Biochemist: The target is FMN reductase (NADPH) from Aneurinibacillus: MADIISISGGISPSSRTSSVVRYLNTLIGHQGLHTVSFTVRDIPAEDLVYGRFDSPVVHNISTLIEEASGVIIATPVYKAAYAGGLKALLDLLSRDALANKVVLPLAVGGTLSHLLSIDYALKPVLSALGARYILGGVYLLDSSIEVVSDGTIRVDEENNQRLKRSLHEFITVIKQNQEVPVRT

The starting nanobody, numbered sequentially along its chain, is: EVQLQASGGGFVQPGGSLRLSCAASGSTSSLLIVGWFRQAPGKEREFVSAILWLFSDTSYYADSVKGRFTISRDNSKNTVYLQMNSLRAEDTATYYCAPIRRIRNLGEAAYWGQGTQVTVSS

Modelled complex:
């Protein structure tokens, strides 16, 4: 059972953003929850660039999101905002794709001057996709993240605690929502 | 419909290795997940492993096979593989590959095809 879908907007095979997502997936797995995770690199480039609304890959992603209770949206900060490849994927989803989902945004940027990129760039797009339960998220400096040989990460204790607290809040809200029946 | 055909079984000694193949044909673009299941004589079918079709290498394993089995996919051949290492007598079973429609129900195959026999004997 996939409780959580994790989407990384990282475009590099060695993306720090994608490595943080893998770390979060490990923590989620320790809690007995199932995740499906992928990056924009997993989607055929022509499907994204040419706006192929009938893409079989995009259809499968939509089905996974529909099954999930929570969605993690992680992105590098490019041009004070989120990754263009992430936006290209989001543009192919239905208007209500994030309705009734708990959303945890995460950003990795090169400067603290872009702290508000989550609030002012990413969250408005998530709201346009029907998200109403968007957590505050986590902004990390890319310089604070060390990717080790097996793709795991090292962060200082303060950032590690910020990640763990945000993830705990996310899981708590997901479990709370699962306990309340949704009228069909 | 989509058809999934398992192959690659055989006889192997404990500690040995085998690689199973699951070839997909037909309406393969409609697949979401490909799963491996097994059934030993007198026992119920049990989930072994699964992988997402078309994108992402996200994979799932039953606890009994974690660390010993590896699932993979070759999109150019429309084939899913199950690499089985460190085989044990309790791995003896008929192995099936099947489509799974929902990640919530990894233990539920949409339908079964013919299986391939794996026998591990000391």
């Amino acid at each position: 059972m996939a409780d959580i879908i994790s989407i990384s907007g990282g475009i590099s095979p060695s993306s720090r953003t994608s490595s943080v997502v893998r770390y979060l997936n490990t923590l989620i797995g320790h809690q007995g929850l199932h995740t499906v995770s992928f990056t924009v690199r997993d989607i055929p480039a022509e499907d994204l660039v040419y706006g192929r609304f009938d893409s079989p890959v995009v259809h499968n992603i939509s089905t996974l999101i529909e099954e999930a209770s929570g969605v993690i949206i992680a992105t590098p900060v490019y041009k004070a905002a989120y990754a263009g490849g992430l936006k290209a994927l989001l543009d192919l989803l239905s208007r209500d794709a994030l309705a009734n989902k708990v959303v945890l945004p995460l950003a990795v940027g090169g400067t603290l001057s872009h702290l508000l990129s989550i609030d002012y760039a990413l969250k408005p797009v998530l709201s346009a996709l029907g998200a109403r339960y968007i957590l505050g998220g986590v902004y990390l400096l890319d310089s604070s993240i060390e990717v080790v040989s097996d793709g795991t990460i090292r962060v200082d204790e303060e950032n590690n605690q910020r990640l763990k607290r945000s993830l705990h809040e996310f899981i708590t809200v997901i479990k709370q929502n699962q306990e309340v029946p949704v009228r069909t | 419909e989509v058809q999934l055909q398992a192959s690659g079984g055989g006889f192997v000694q404990p500690g040995g290795s085998l690689r199973l193949s699951c070839a997909a044909s037909g309406s393969t673009s409609s697949l979401l997940i490909v799963g491996w299941f097994r059934q030993a004589p007198g026992k119920e079918r049990e989930f072994v492993s699964a992988i997402l079709w078309l994108f992402s290498d996200t994979s799932y394993y039953a606890d009994s096979v974690k660390g010993r089995f590896t699932i993979s996919r070759d999109n150019s051949k429309n084939t899913v593989y199950l690499q089985m290492n460190s085989l044990r007598a309790e791995d003896t079973a008929t192995y099936y590959c099947a489509p799974i429609r929902r990640i919530r129900n990894l233990g539920e195959a949409a339908y079964w095809g013919q299986g391939t026999q794996v026998t591990v004997s000391s």

Structural biologist: All structures and effects on binding here are computed, not measured.

Biochemist: Could I103Y weaken the interaction with the target?

Structural biologist: Unlikely; it is predicted to strengthen it, and becomes the baseline. In the binder's CDR3, Ile103 packs against the target's Val36 and Leu64. The larger tyrosine keeps Leu64, reaches Met1, Ala2 and Glu67, and hydrogen-bonds to Glu67 through its backbone. The binder's Arg102 also gains a salt bridge to Glu66. These gains seem to outweigh lost packing at the target's Pro56 and Asn60.

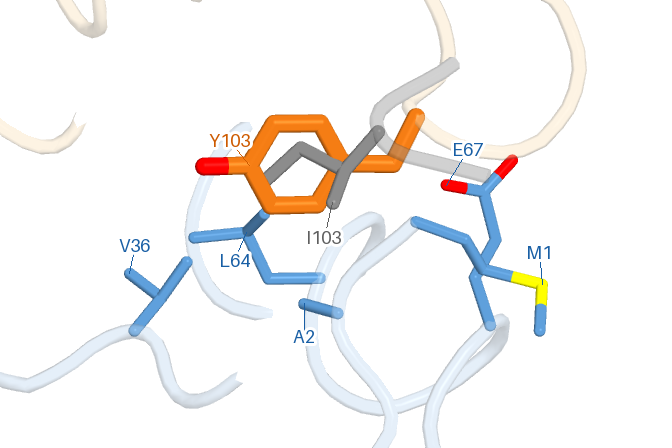
I103Y near Met1, Ala2, Val36, Leu64 and Glu67, with the old side chain gray, the new one orange and target residues blue. In every panel, a dashed line is a polar contact in that particular model; only those that persist from model to model count as bonds in the text.

Biochemist: After S30W/L54K/S56G/L106P, how well does this binder bind?

Structural biologist: Probably far less well; no reliable bound arrangement emerges. Ser30 in CDR1 had a backbone hydrogen bond to the target's Asn60, while the other three only grazed the target. Tryptophan adds bulk, and glycine and proline alter loop flexibility, but no single substitution can be blamed.

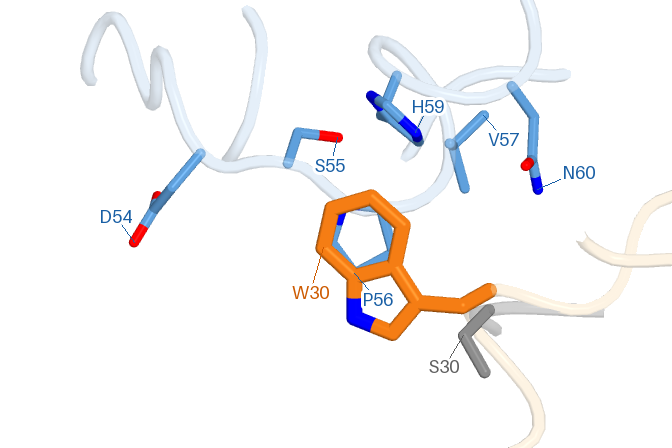
S30W overlaid on the baseline pose, near target Pro56, Val57 and Asn60.

Biochemist: Should I expect R102L to boost binding?

Structural biologist: No, expect a steep decline, with no dependable pose. Arg102 in CDR3 forms salt bridges with Glu66 and Glu67 on a target helix. Leucine cannot pair with those charges, which likely explains the loss.

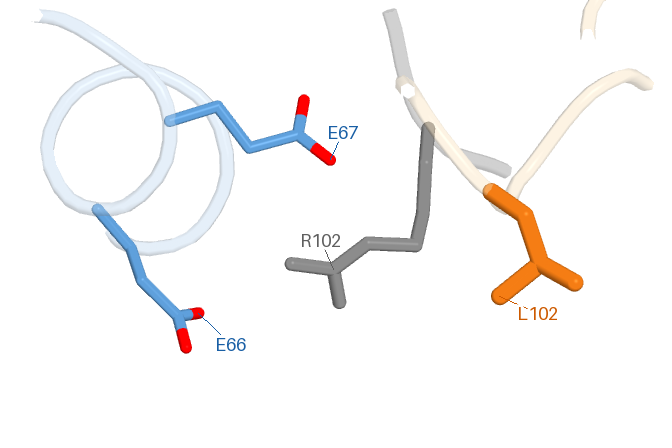
R102L overlaid on the baseline pose, beside target Glu66 and Glu67.

Biochemist: In what direction, if any, would R104E move binding?

Structural biologist: Sharply downward, in a prediction that cannot place the binder with confidence. Its Arg104 rests against the target's Glu67, so glutamate plausibly brings repulsion to this acidic patch.

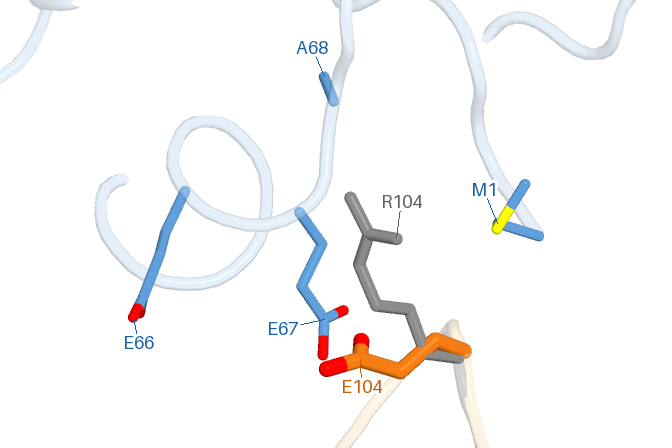
R104E overlaid on the baseline pose, near target Glu66 and Glu67.

Biochemist: Could L54P weaken the interaction?

Structural biologist: Yes, it likely weakens it greatly, leaving the pose uncertain. Leu54 in CDR2 only brushes the target's Val57, so lost contact explains little. Proline may distort the loop carrying the binder's Phe55.

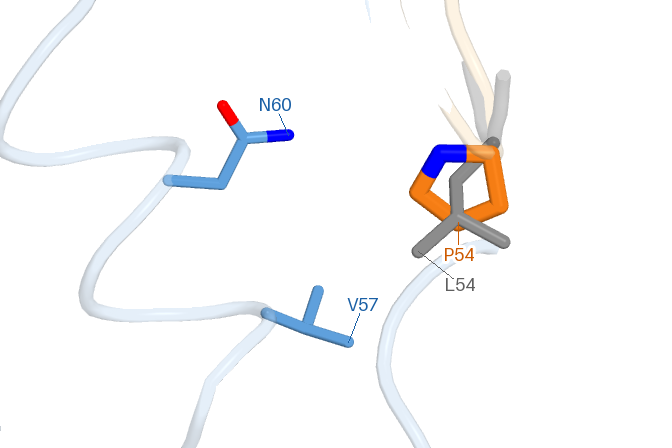
L54P near target Val57 and Asn60.

Biochemist: How well does the nanobody bind after S29Q?

Structural biologist: Probably about as well as before, so the baseline stays. Ser29 in CDR1 skims the target's Pro56, Val57 and Asn60. Glutamine reaches Pro44 too, but every contact remains faint.

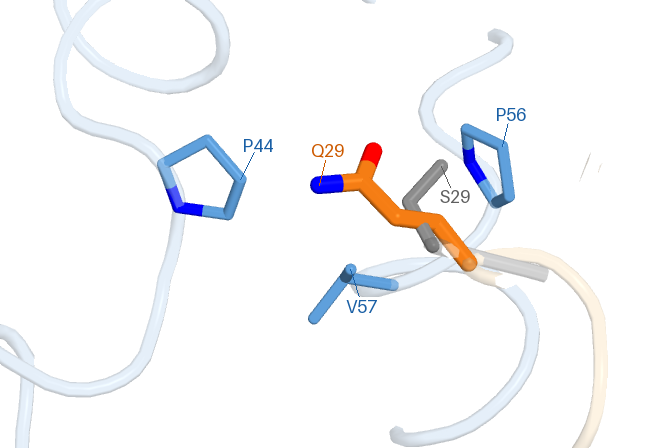
S29Q near target Pro44, Pro56 and Val57.

Biochemist: Should I expect a boost from L31Y?

Structural biologist: No, expect a large drop and no trustworthy pose. Leu31 in CDR1 hydrogen-bonds to the target's Asn60 through its backbone. Tyrosine could do likewise, so the contacts leave this unexplained; perhaps the ring disturbs the loop.

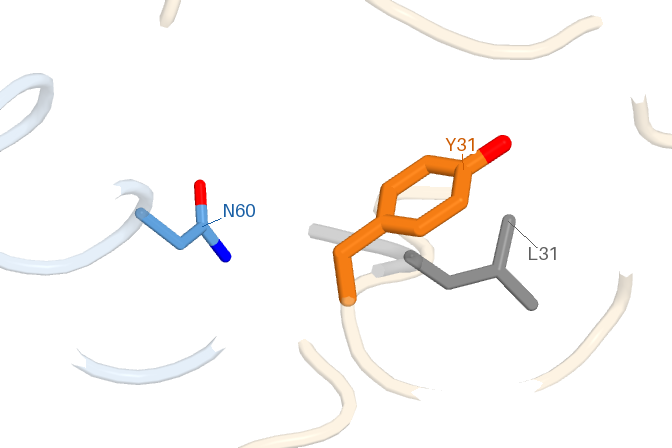
L31Y beside target Asn60.

Biochemist: Which way, if any, would L31I move binding?

Structural biologist: Neither way; predicted binding stays about level, and the baseline keeps leucine. Isoleucine is the same size and preserves the backbone bond to the target's Asn60.

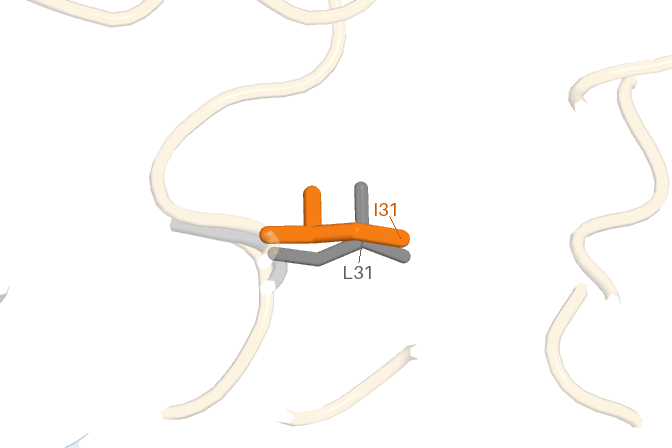
L31I, with no target residue close enough to draw.

Biochemist: Could L54R weaken the interaction?

Structural biologist: Unlikely; it should strengthen it in the prediction, and is carried forward. Where leucine hardly met the target's Val57, arginine packs against it and hydrogen-bonds to the backbone of Asp42. Its long stem and polar tip seem to suit both jobs. The binder's Ser56 also gains packing and hydrogen bonds with Ser37 on a target strand.

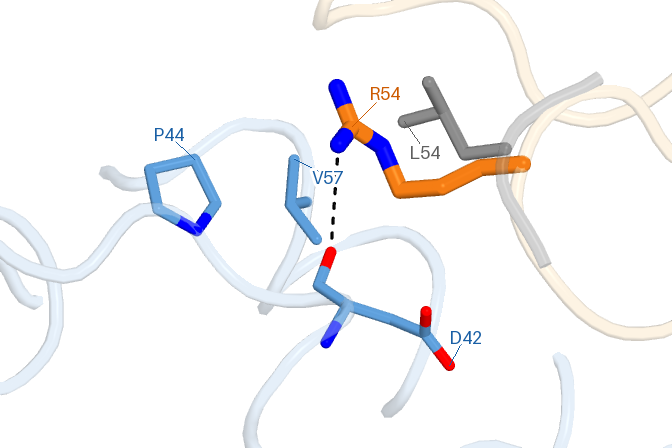
L54R near target Asp42, Pro44 and Val57.

Biochemist: After S29Y/F55Y/Y103H/R104H, how well does it bind?

Structural biologist: Probably much worse, with no convincing complex. Ser29 made little contact, but Phe55 sat among the target's Phe38, Asp42, Val57, Ile61 and Leu64, a mostly hydrophobic site that may resist a hydroxyl. The histidines replace Tyr103, which covered the target's Met1, Ala2, Val36 and Leu64, and Arg104, whose charge lay beside Glu67. Any of these could contribute.

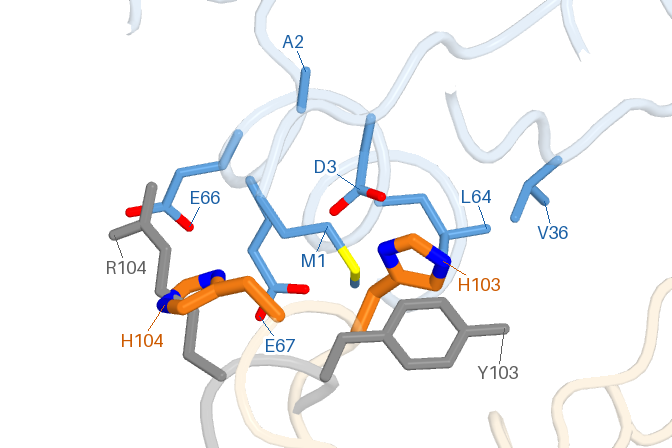
Y103H and R104H near target Met1, Ala2, Val36, Leu64 and Glu67.

Biochemist: Should I expect Y103L/R104K to boost binding?

Structural biologist: Yes, a boost is predicted, making this the baseline. Leu103 keeps tyrosine's packing on the target's Met1, Ala2 and Leu64 and its backbone bond to Glu67, but loses Val36. Lys104 stays positive and against Glu67, though without arginine's backbone bond. The contacts don't explain the gain, and neither substitution can be credited alone.

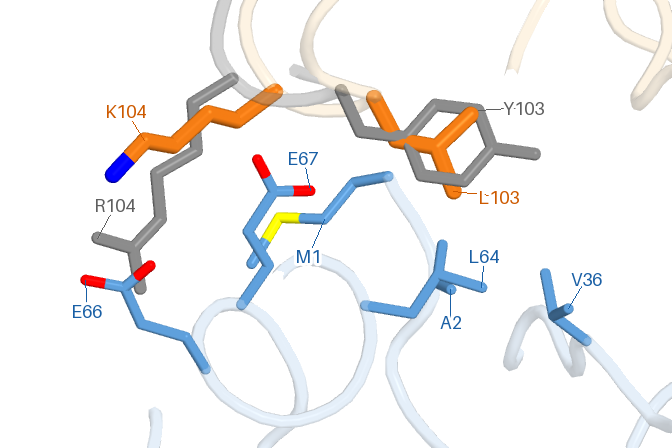
Y103L and R104K near target Met1, Ala2, Leu64 and Glu67.

Biochemist: In what direction, if any, would S30L/R54G move binding?

Structural biologist: Far downward, as modelled, with no settled pose. Glycine removes the arginine that reached the target's Asp42 and Val57, while leucine adds bulk where Ser30's backbone bonded to Asn60. Either or both could be responsible.

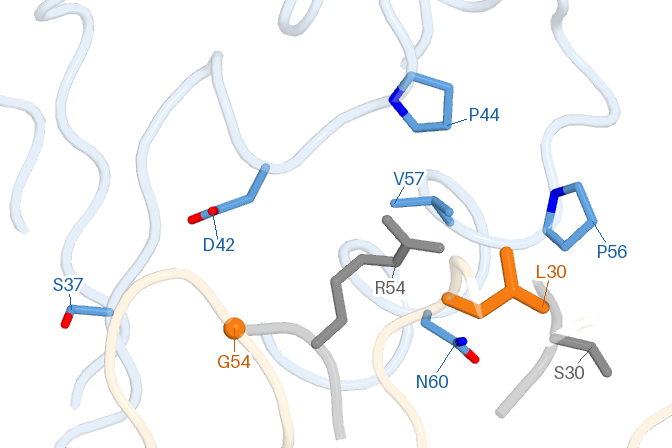
S30L and R54G overlaid on the baseline pose, near target Asp42, Val57 and Asn60.

Biochemist: Could I33V weaken the interaction?

Structural biologist: Unlikely; predicted binding stays similar, and the baseline is unchanged. Neither side chain at this CDR1 position touches the target consistently, although the binder's Lys104 gains a backbone bond to Glu67.

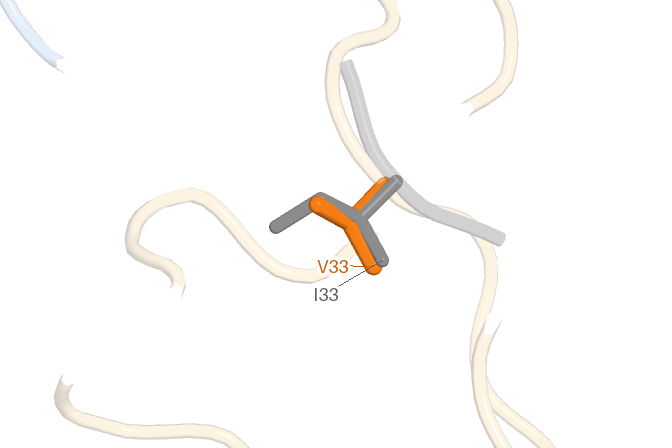
I33V, with no target residue near enough to show.

Biochemist: After T28V/S29L/L31I/I33V, how well does it bind?

Structural biologist: Probably better than before, and all four CDR1 substitutions enter the baseline. Ser29 lay against the target's Pro56; leucine instead meets Val57, a hydrophobic match. Ile31 makes a backbone bond to Asn60, which Leu31 now only grazed. Positions 28 and 33 make no steady contact before or after. The binder's Lys104 gains its backbone bond to Glu67, while contacts with the target's Ala2, Thr35 and Thr63 disappear. L31I and I33V were each neutral alone, so Leu29 is a plausible contributor, but this round doesn't isolate it.

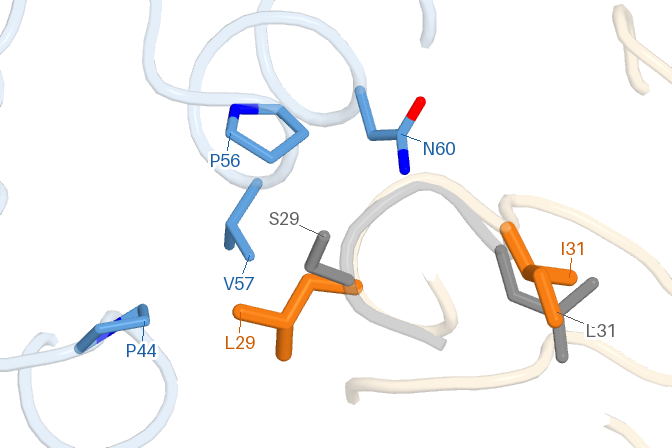
S29L and L31I near target Pro56, Val57 and Asn60.

Biochemist: Should I expect S30A to boost binding?

Structural biologist: No, expect essentially no change, so serine stays. Alanine keeps the backbone bond to the target's Asn60, suggesting the hydroxyl is dispensable.

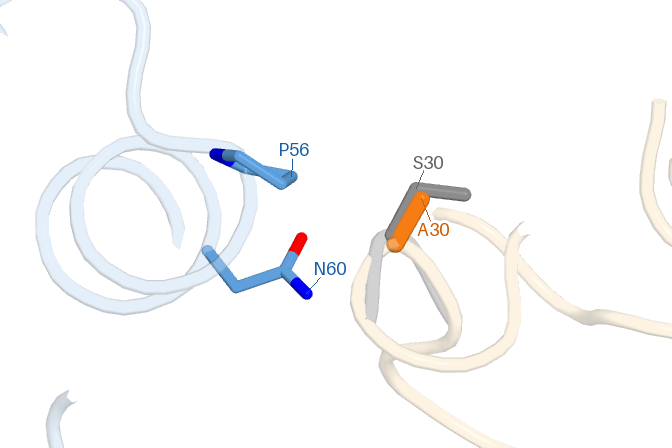
S30A near target Pro56 and Asn60.

Biochemist: Which way, if any, would F55N/R102L move binding?

Structural biologist: Steeply downward in the prediction, without a credible pose. Asparagine replaces the ring nestled among the target's Phe38, Val57, Ile61 and Leu64, and leucine removes the salt bridges to Glu66 and Glu67. R102L alone was already severely damaging, so the cost of F55N is unknown.

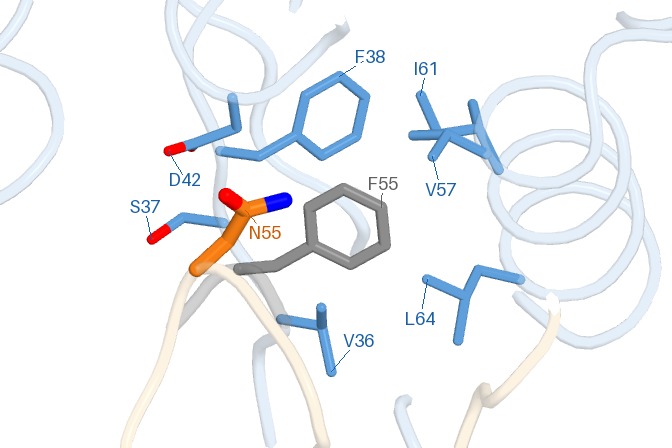
F55N overlaid on the baseline pose, among target Phe38, Val57, Ile61 and Leu64.

Biochemist: Could R102N weaken the interaction?

Structural biologist: Yes, it likely weakens it greatly, and the pose is again unresolved. Asparagine is polar but short and neutral, and cannot replace the salt bridges to the target's Glu66 and Glu67. Together with leucine's result, this suggests a need for charge and reach.

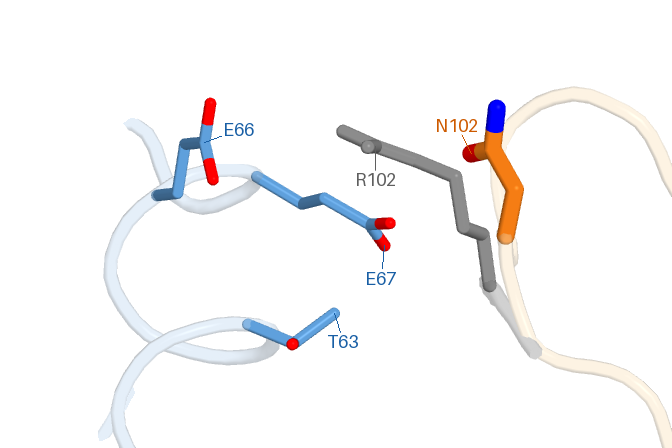
R102N near target Thr63, Glu66 and Glu67.

Biochemist: Which design comes out best overall?

Structural biologist: The baseline set by T28V/S29L/L31I/I33V, which also carries Arg54, Leu103 and Lys104. It is predicted to bind far better than the start, with a confidently modelled interface: EVQLQASGGGFVQPGGSLRLSCAASGSVLSILVVGWFRQAPGKEREFVSAILWRFSDTSYYADSVKGRFTISRDNSKNTVYLQMNSLRAEDTATYYCAPIRRLKNLGEAAYWGQGTQVTVSS

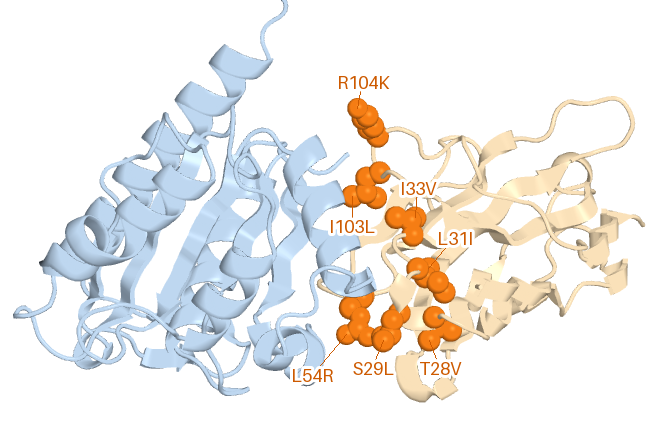
The final complex, with the target pale blue, the binder pale orange and side chains that differ from the start as orange spheres.

Biochemist: So what does this target want from a binder?

Structural biologist: The predictions favor positive charge facing its Glu66 and Glu67: arginine at binder position 102, and lysine or arginine at 104. Between them, leucine or tyrosine at 103 covers the target's Leu64.

In CDR2, they favor Arg54 reaching the target's Asp42 and Val57. The binder's Phe55 fills the hydrophobic patch of Phe38, Val57, Ile61 and Leu64, and Ser56 bonds to the target's Ser37, though neither was changed alone.

In CDR1, the favored design sets Leu29 against the target's Val57 and Leu32 against Asn60 and Leu64. Backbone bonds to Asn60 come from a small residue at 30 and leucine or isoleucine at 31.

The predictions argue against leucine or asparagine at binder position 102, glutamate at 104, proline at 54 and tyrosine at 31. Bulk at 30, glycine at 54 and more polar residues at 55 are also suspect, but only from combined substitutions.